# Shaping a minibinder for a NUDIX hydrolase

A leucine on a strand near the target's N-terminus sits among the side chains of two binder helices, with a proline-containing loop and a glutamate nearby. The target is a NUDIX hydrolase from Pseudonocardiaceae, and its partner is a 79-residue minibinder. All structures and binding effects here are computed, not measured.

Target sequence: MARLEHYQNPAAPKADSIVVEVAAFVLDADGRLLMVRRSVNDHLYALPGGVQEVGETVSVAAVRRTAAETGVDIAVSGLIGVYSDPEHVVEFSGGAVRQEFSVCFRGRPIGGELRTSADGNVEVLWVDRSLLPELTIHPSVRLRIQHGFDERAGSYFA

Starting binder: DKGRRIIKNMIQILKQLAKADDEESIELYQRRLRKDAKAIKKDYPGYAKIVLDLLKAFKKDKKKFVKAMVKFIKLVAKQ

Predicted starting complex, target first:
Amino acid sequence: MARLEHYQNPAAPKADSIVVEVAAFVLDADGRLLMVRRSVNDHLYALPGGVQEVGETVSVAAVRRTAAETGVDIAVSGLIGVYSDPEHVVEFSGGAVRQEFSVCFRGRPIGGELRTSADGNVEVLWVDRSLLPELTIHPSVRLRIQHGFDERAGSYFA
Amino acid sequence: DKGRRIIKNMIQILKQLAKADDEESIELYQRRLRKDAKAIKKDYPGYAKIVLDLLKAFKKDKKKFVKAMVKFIKLVAKQ
Repeated sequence: MARLEHYQNPAAPKADSIVVEVAAFVLDADGRLLMVRRSVNDHLYALPGGVQEVGETVSVAAVRRTAAETGVDIAVSGLIGVYSDPEHVVEFSGGAVRQEFSVCFRGRPIGGELRTSADGNVEVLWVDRSLLPELTIHPSVRLRIQHGFDERAGSYFA
Repeated sequence: DKGRRIIKNMIQILKQLAKADDEESIELYQRRLRKDAKAIKKDYPGYAKIVLDLLKAFKKDKKKFVKAMVKFIKLVAKQ
């Protein structure tokens, strides 16, 4: 299903519901960040993640989506933050418009092998931190990455 | 200025449209661009017309669309 993100867009369609999404901030032993690039949005790098399904917790969703998108098994080791900006709205091709509520977890790799999705639509890689400024990354994702590298005591919430 | 923010967002959608390869995404992006053009028409009628013309070019000749899109992006950047 195609989707179009609206972020701080005054002309965005009005949302009629909330979608809960999860993301995982995962570093390898060398401090490289686990990222995906989805072919539908060429050149846009993102954290692994996706929609929470009925019947699971948000932490289970983060583990499930990270494994499905990247092949990497993770243990959730902390909360980076919760993100509930009412100006972050997702328009779906079927006509639904939903406000994003997102939970970003810190994940520790515990197994698995880096692989693309079965359909080959996702590029998956460990990204050296020094390369992040040169990548095209959505502003909402950059905020999560900034908070993930911030070694302060608290989690972000709004 | 709300209109300028909408125009910047329209540029991002145009870039995505240029690279889109599936009909579902193409239709979604075009639909949103038409609505955004209508939203800015009162305050930015020239930009609204350019975007609508870009959508027509996309259907007819993708090379012309990309060339016109680059020109539009440069025009907006000058202001």

Each variant makes replacements in the template, the best binder so far.

## Helix 2 and the target's strands

Binder Leu28 rests against target Ala2, Arg3, Leu4 and Glu91. Binder Arg32 touches target Leu4, His6 and Pro13, hydrogen-bonds to the Ala11 backbone and forms a salt bridge with Glu91. Does p.Leu28Met with p.Arg32Lys make the binder stick better?

Result: No, predicted binding is worse, and no reliable pose emerges. Lysine keeps the charge but lacks arginine's broad hydrogen-bonding head, which may matter, though either replacement could be responsible.

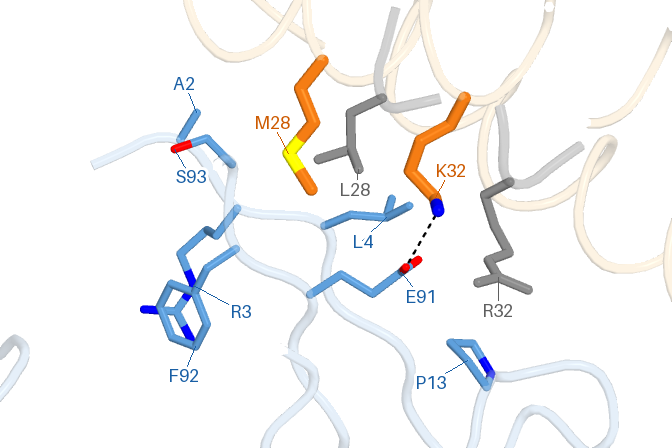
Replacements p.Leu28Met and p.Arg32Lys near target Leu4 and Glu91, with old side chains gray, new ones orange and target residues blue. Only one of the repeated predictions is pictured each time, with dashes for its possible hydrogen bonds; the description keeps to bonds found in a majority of the models.

Binder Glu24 contacts and hydrogen-bonds to target Ser93 and the Ala2 backbone, while binder Asp36 grazes target Asn9 and Ala11. Should you worry that p.Glu24Tyr with p.Asp36Asn might harm binding?

Result: Yes, binding is predicted to worsen. The binder cannot be placed confidently. A bulky ring may be a poor substitute for glutamate's hydrogen bonds, but neither change is isolated.

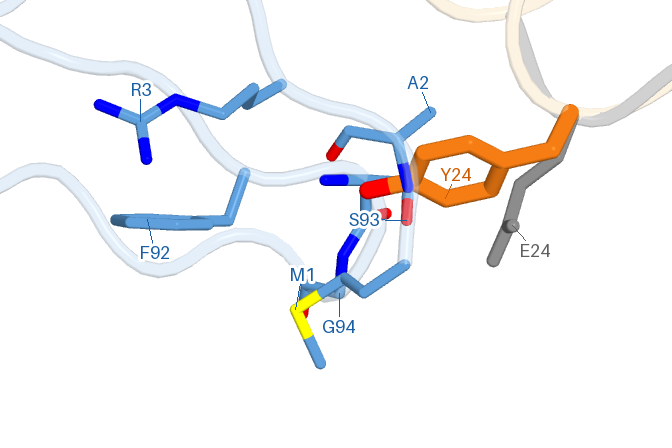
Replacement p.Glu24Tyr, overlaid on the earlier pose, near target Ala2 and Ser93.

Binder Ile13, on helix 1, shares target Leu4 with binder Arg32. Is the variant carrying p.Ile13Phe and p.Arg32Leu a poorer binder than the template?

Result: Yes, it is predicted to be poorer, and its pose is uncertain. Leucine cannot supply arginine's polar bonds, and phenylalanine might crowd target Leu4.

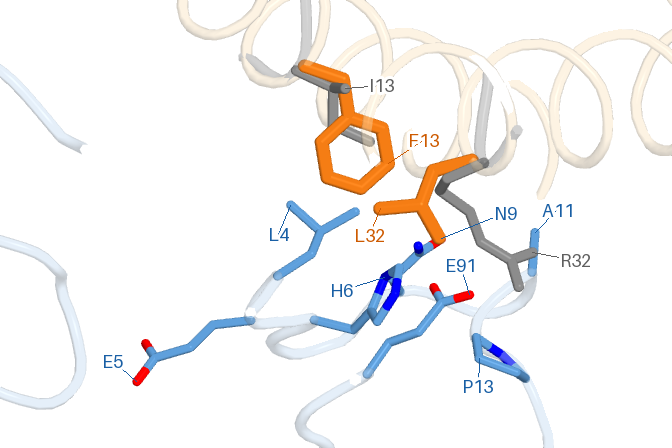
Replacements p.Ile13Phe and p.Arg32Leu, overlaid on the earlier pose, near target Leu4, His6 and Glu91.

## Helix 1 and the target's loops

Binder Asn9 lies against the target's own Asn9. Does p.Asn9His strengthen binding?

Result: Yes, predicted binding improves, and this variant becomes the template. Histidine keeps that contact and adds a hydrogen bond to the backbone of target Gln8, a plausible source of the gain.

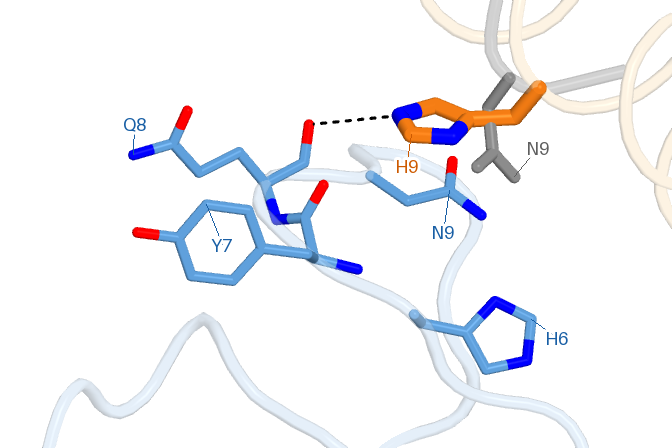
Replacement p.Asn9His beside target Gln8 and Asn9.

In this template, binder Lys19 forms a salt bridge with target Asp42. Is p.Lys19Thr cause for concern?

Result: No, it seems to leave modelled binding alone, and the template stays. Threonine touches target Asn41 instead, suggesting that the salt bridge contributes little.

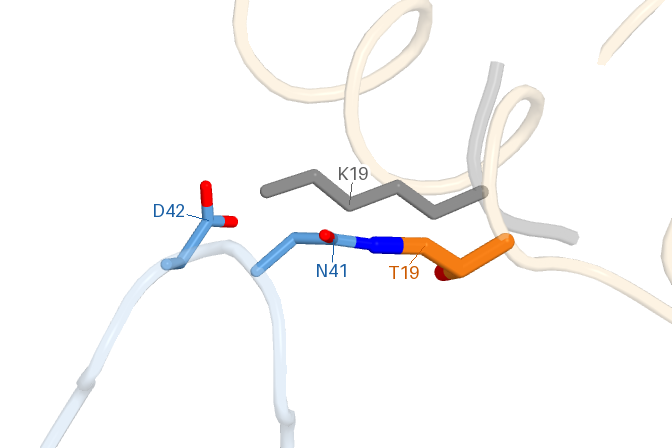
Replacement p.Lys19Thr beside target Asn41 and Asp42.

## Both helices along the target's N-terminal segment

Binder His9 bonds to the target's Gln8 backbone, and binder Arg32 links target Ala11 and Glu91. Does p.His9Phe with p.Arg32His give a poorer binder?

Result: Yes, a far poorer one in the prediction, with no dependable pose. Histidine is shorter than arginine and mostly neutral, so it probably cannot make the same link. Phenylalanine also gives up a hydrogen bond, and this pair alone cannot separate the effects.

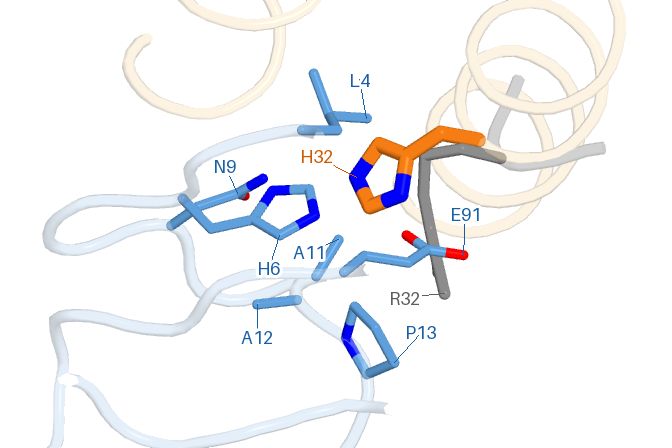
Replacement p.Arg32His among target His6, Ala11, Pro13 and Glu91.

Binder Ser25 brushes target Ala2, while binder Leu28 now nestles between target Ala2 to Leu4 and Glu91 to Ser93. Does p.Ser25Leu with p.Leu28Phe tighten the grip?

Result: No, computed binding is worse. Both positions keep their neighbours, but binder Glu24 loses its hydrogen bond to the target's Ala2 backbone. The added bulk may nudge helix 2 out of place.

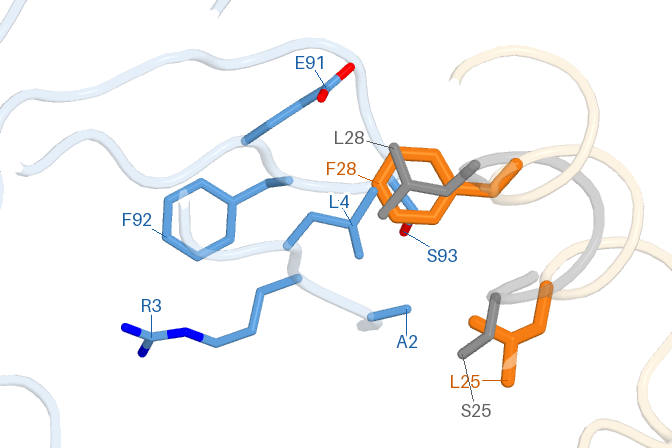
Replacements p.Ser25Leu and p.Leu28Phe near target Ala2, Leu4 and Phe92.

Binder Arg5 leans on target Pro10. Should you fear the charge reversal p.Arg5Asp?

Result: No, predicted binding holds about steady, and the template is kept. Aspartate still touches target Pro10, and binder His9 gains a hydrogen bond to target His6. However, binder Lys2 and Ile6 leave the proline, and binder Arg32 loses its backbone hydrogen bond. These shifts may cancel.

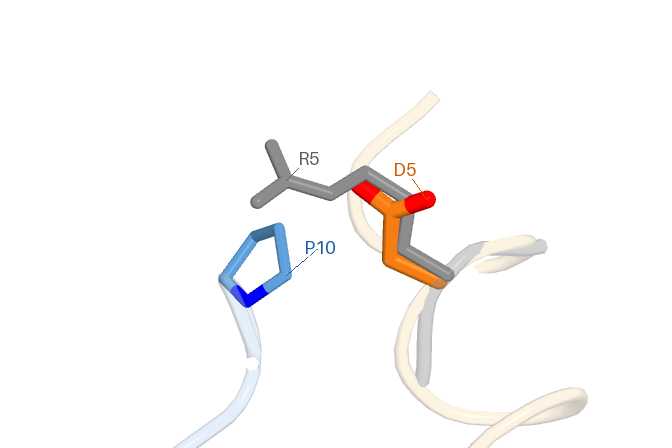
Replacement p.Arg5Asp at target Pro10, with the old binder overlaid on the new pose.

Binder His9 meets target Gln8 and Asn9, and binder Lys19 pairs with target Asp42. Is a variant with p.His9Phe and p.Lys19Glu a weaker binder?

Result: No, it is modelled as equivalent and is not carried forward. Phenylalanine lies along target Tyr7, Gln8 and Asn9, while glutamate hydrogen-bonds to the side chain and backbone of target Asn41. The new contacts may compensate for those lost.

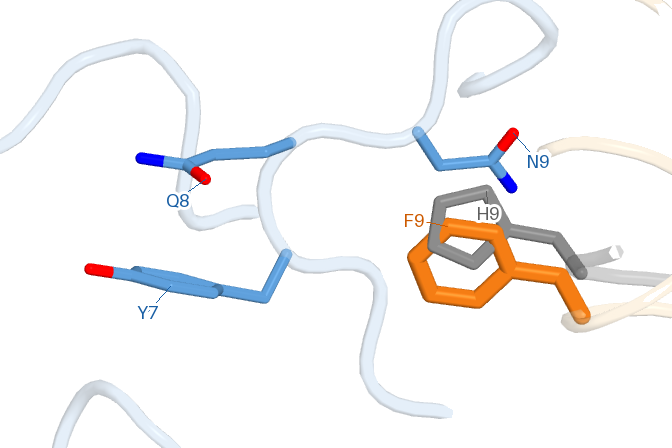
Replacement p.His9Phe against target Tyr7, Gln8 and Asn9.

Binder Met69, on helix 4, has no lasting target contact, whereas binder His9 has its bond to target Gln8. Does p.His9Phe with p.Met69Tyr help?

Result: No, predicted binding stays roughly where it was, and the template is unchanged. Phenylalanine touches only target Asn9, and tyrosine stays off the interface. Since Phe9 is tolerated in both of these pairings, p.Arg32His looks like the main cause of the earlier large loss.

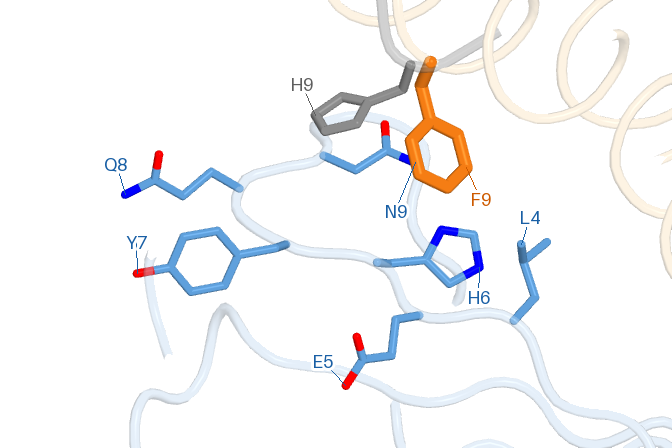
Replacement p.His9Phe beside the target stretch from Leu4 to Asn9.

Binder Lys2 sits against target Pro10. Might p.Lys2Leu damage binding?

Result: No, computed binding is about the same, so lysine stays. Leucine also touches the proline, whose nonpolar ring probably needs only some hydrocarbon beside it.

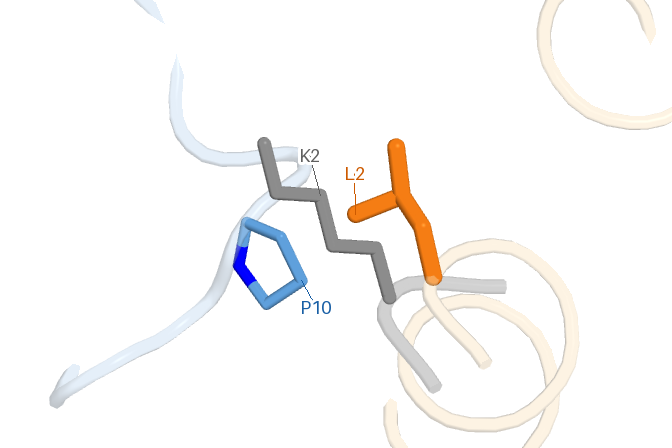
Replacement p.Lys2Leu next to target Pro10.

Binder Lys19 reaches target Asp42, and binder Leu28 fills the space by target Leu4, Glu91 and Phe92. Does p.Lys19Leu with p.Leu28Ala make a poorer binder?

Result: Yes, it is predicted to be far poorer, without a trustworthy pose. Position 19 accepts other side chains, so the likelier cause is the gap that alanine would leave against the target's strands.

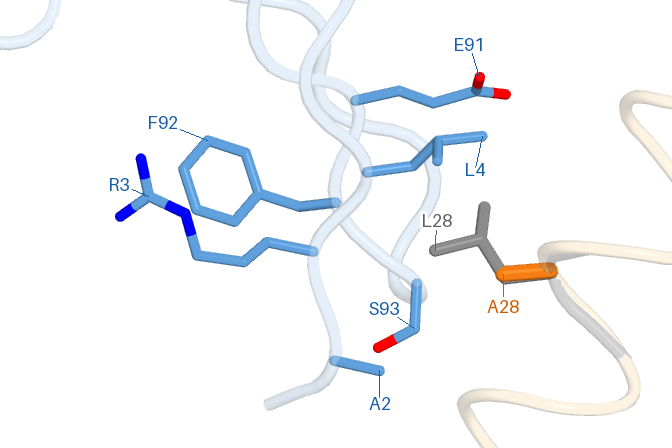
Replacement p.Leu28Ala, overlaid on the earlier pose, near target Leu4, Glu91 and Phe92.

Binder Arg5 and Lys19 contact target Pro10 and Asp42, respectively. Does p.Arg5Thr with p.Lys19Thr make the binder stick better?

Result: Yes, modelled binding improves, and both replacements enter the template. Binder Thr5 still meets the proline, while Thr19 has no stable partner. Because p.Lys19Thr alone makes little difference, the gain probably comes from Thr5 or the combination. The contacts do not show why.

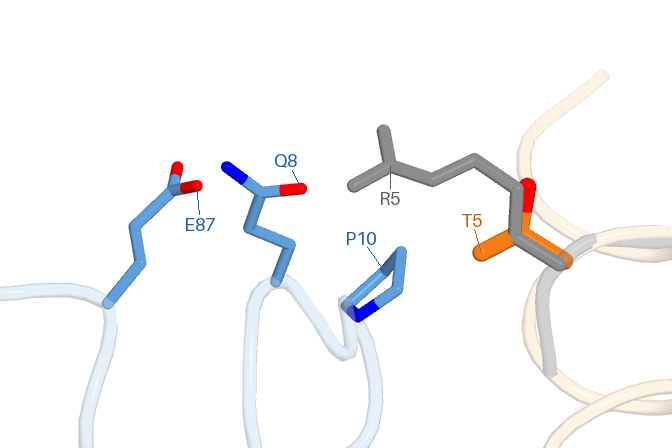
Replacement p.Arg5Thr near target Gln8, Pro10 and Glu87.

Binder His9 retains its bond to target Gln8, and binder Gln16 skims target Leu4 and Asp42. Should p.His9Thr with p.Gln16Arg worry you?

Result: Yes, binding is expected to weaken. Threonine hydrogen-bonds to target Asn9, the new arginine touches target Leu4, and binder Arg31 bonds to the target's Phe92 backbone. Yet the Gln8 bond disappears, binder Lys2 and Ile6 release target Pro10, and binder Arg32 leaves target His6. Those losses may outweigh the gains.

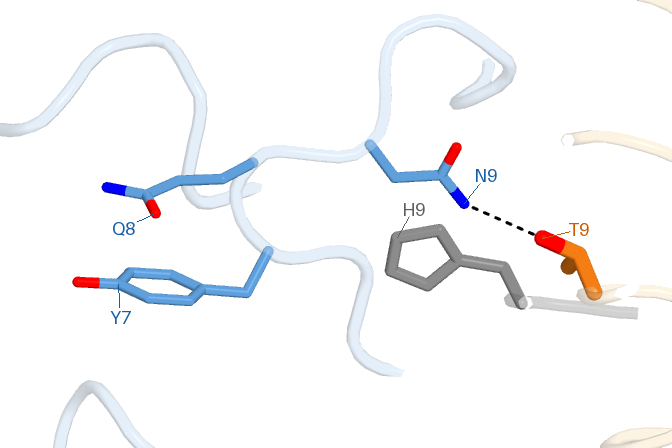
Replacement p.His9Thr beside target Tyr7, Gln8 and Asn9.

## Around target Ala11 and Ser93

Binder Arg31 forms a salt bridge with target Glu91, and binder Asp36 just reaches target Ala11. Does p.Arg31Asn with p.Asp36Ser give a poorer binder?

Result: No, it is predicted to be far better and becomes the template. Asparagine makes no steady contact, serine only grazes target Ala11, and binder Leu28 loses touch with target Ser93, so the contacts do not explain the gain. Perhaps Arg31 competes with binder Arg32 for the glutamate, but neither replacement is tested alone.

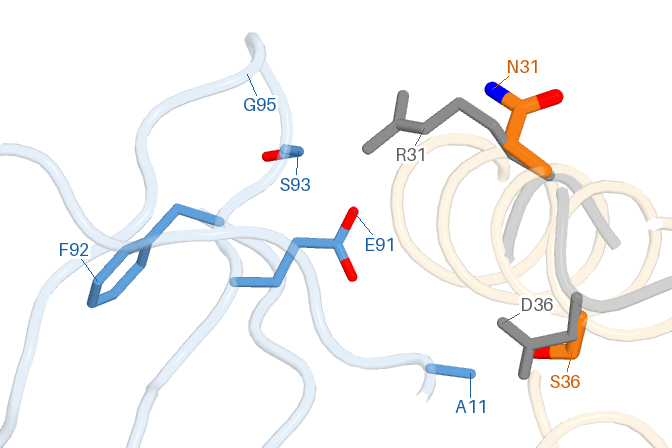
Replacements p.Arg31Asn and p.Asp36Ser near target Ala11, Glu91 and Phe92.

Neither Arg4 nor Ala39 of the binder consistently touches the target. Does p.Arg4Lys with p.Ala39Leu improve binding?

Result: No, predicted binding barely moves, and the template stands. Lysine stays clear, while leucine reaches target Ala11. Target Ser93 trades packing against binder Glu24 for binder Leu28. The added leucine contact may be too peripheral to matter.

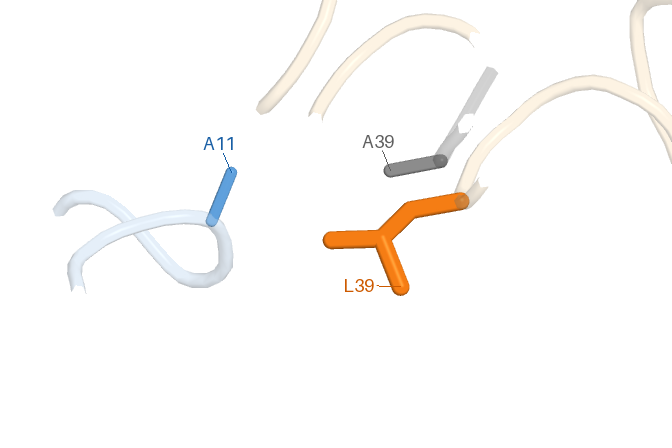
Replacement p.Ala39Leu beside target Ala11.

Binder Ile26, like Ala39, sits on helix 2 without a regular target partner. Is p.Ile26Arg with p.Ala39Leu a threat to binding?

Result: No, modelled binding seems unaffected, and neither replacement is kept. Arginine finds no partner, leucine again meets target Ala11, and binder Leu28 regains target Ser93. Extra packing here appears to add little.

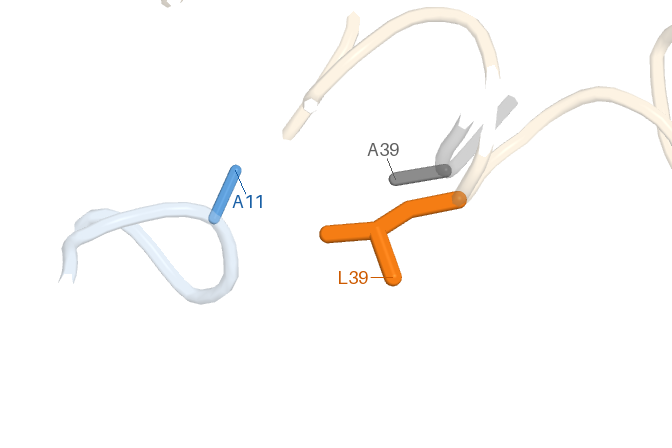
Replacement p.Ala39Leu in this variant, with target Ala11.

Binder His9 hydrogen-bonds to the target's Gln8 backbone, and binder Glu24 to target Ser93. Is the variant with p.His9Ile and p.Glu24Thr a poorer binder?

Result: Yes, predicted binding is far worse. Isoleucine touches target Asn9 and threonine touches target Ala2, but both hydrogen bonds vanish. Phenylalanine manages without the bond at position 9, so the cause may be the loss of a flat ring there, the loss of glutamate's reach, or both.

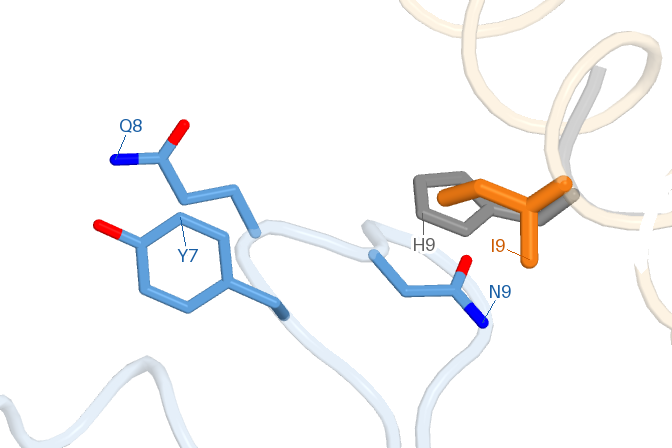
Replacement p.His9Ile beside target Tyr7, Gln8 and Asn9.

## The whole interface

The best design carries p.Arg5Thr, p.Asn9His, p.Lys19Thr, p.Arg31Asn and p.Asp36Ser. It is predicted to bind far better than the start, with a confidently modelled interface.

Final binder: DKGRTIIKHMIQILKQLATADDEESIELYQNRLRKSAKAIKKDYPGYAKIVLDLLKAFKKDKKKFVKAMVKFIKLVAKQ

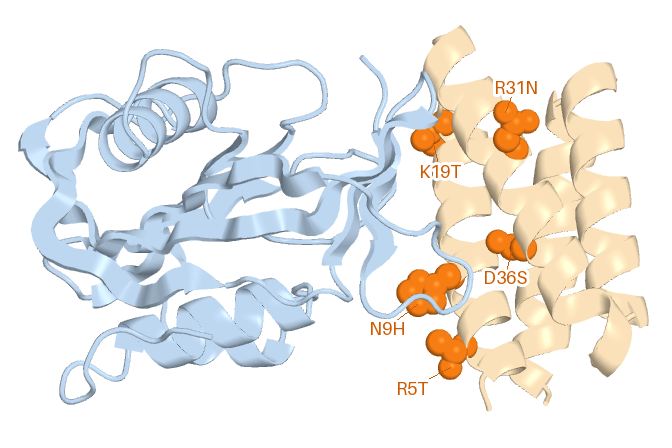
The final complex, with the target pale blue, the binder pale orange and side chains that differ from the start as orange spheres.

The predictions favor a binder that surrounds target Leu4 with Ile13, Leu28, Tyr29 and Arg32. Position 28 appears to want a medium-sized hydrophobic side chain, position 32 an arginine spanning target Glu91 and the Ala11 backbone, and position 24 a glutamate reaching target Ser93. Every variant altering those three positions fares worse, although each also carries another replacement.

On helix 1, the predictions favor histidine at position 9 for the target's Gln8 backbone, with phenylalanine tolerated, and threonine at 5 against target Pro10, tested alongside Thr19. Neutral polar residues at 31 and 36 are favored as a pair, while positions 2, 19 and 39 are permissive. They argue against shrinking or enlarging binder Leu28, replacing Arg32 or Glu24, and assuming that an extra contact or salt bridge must help.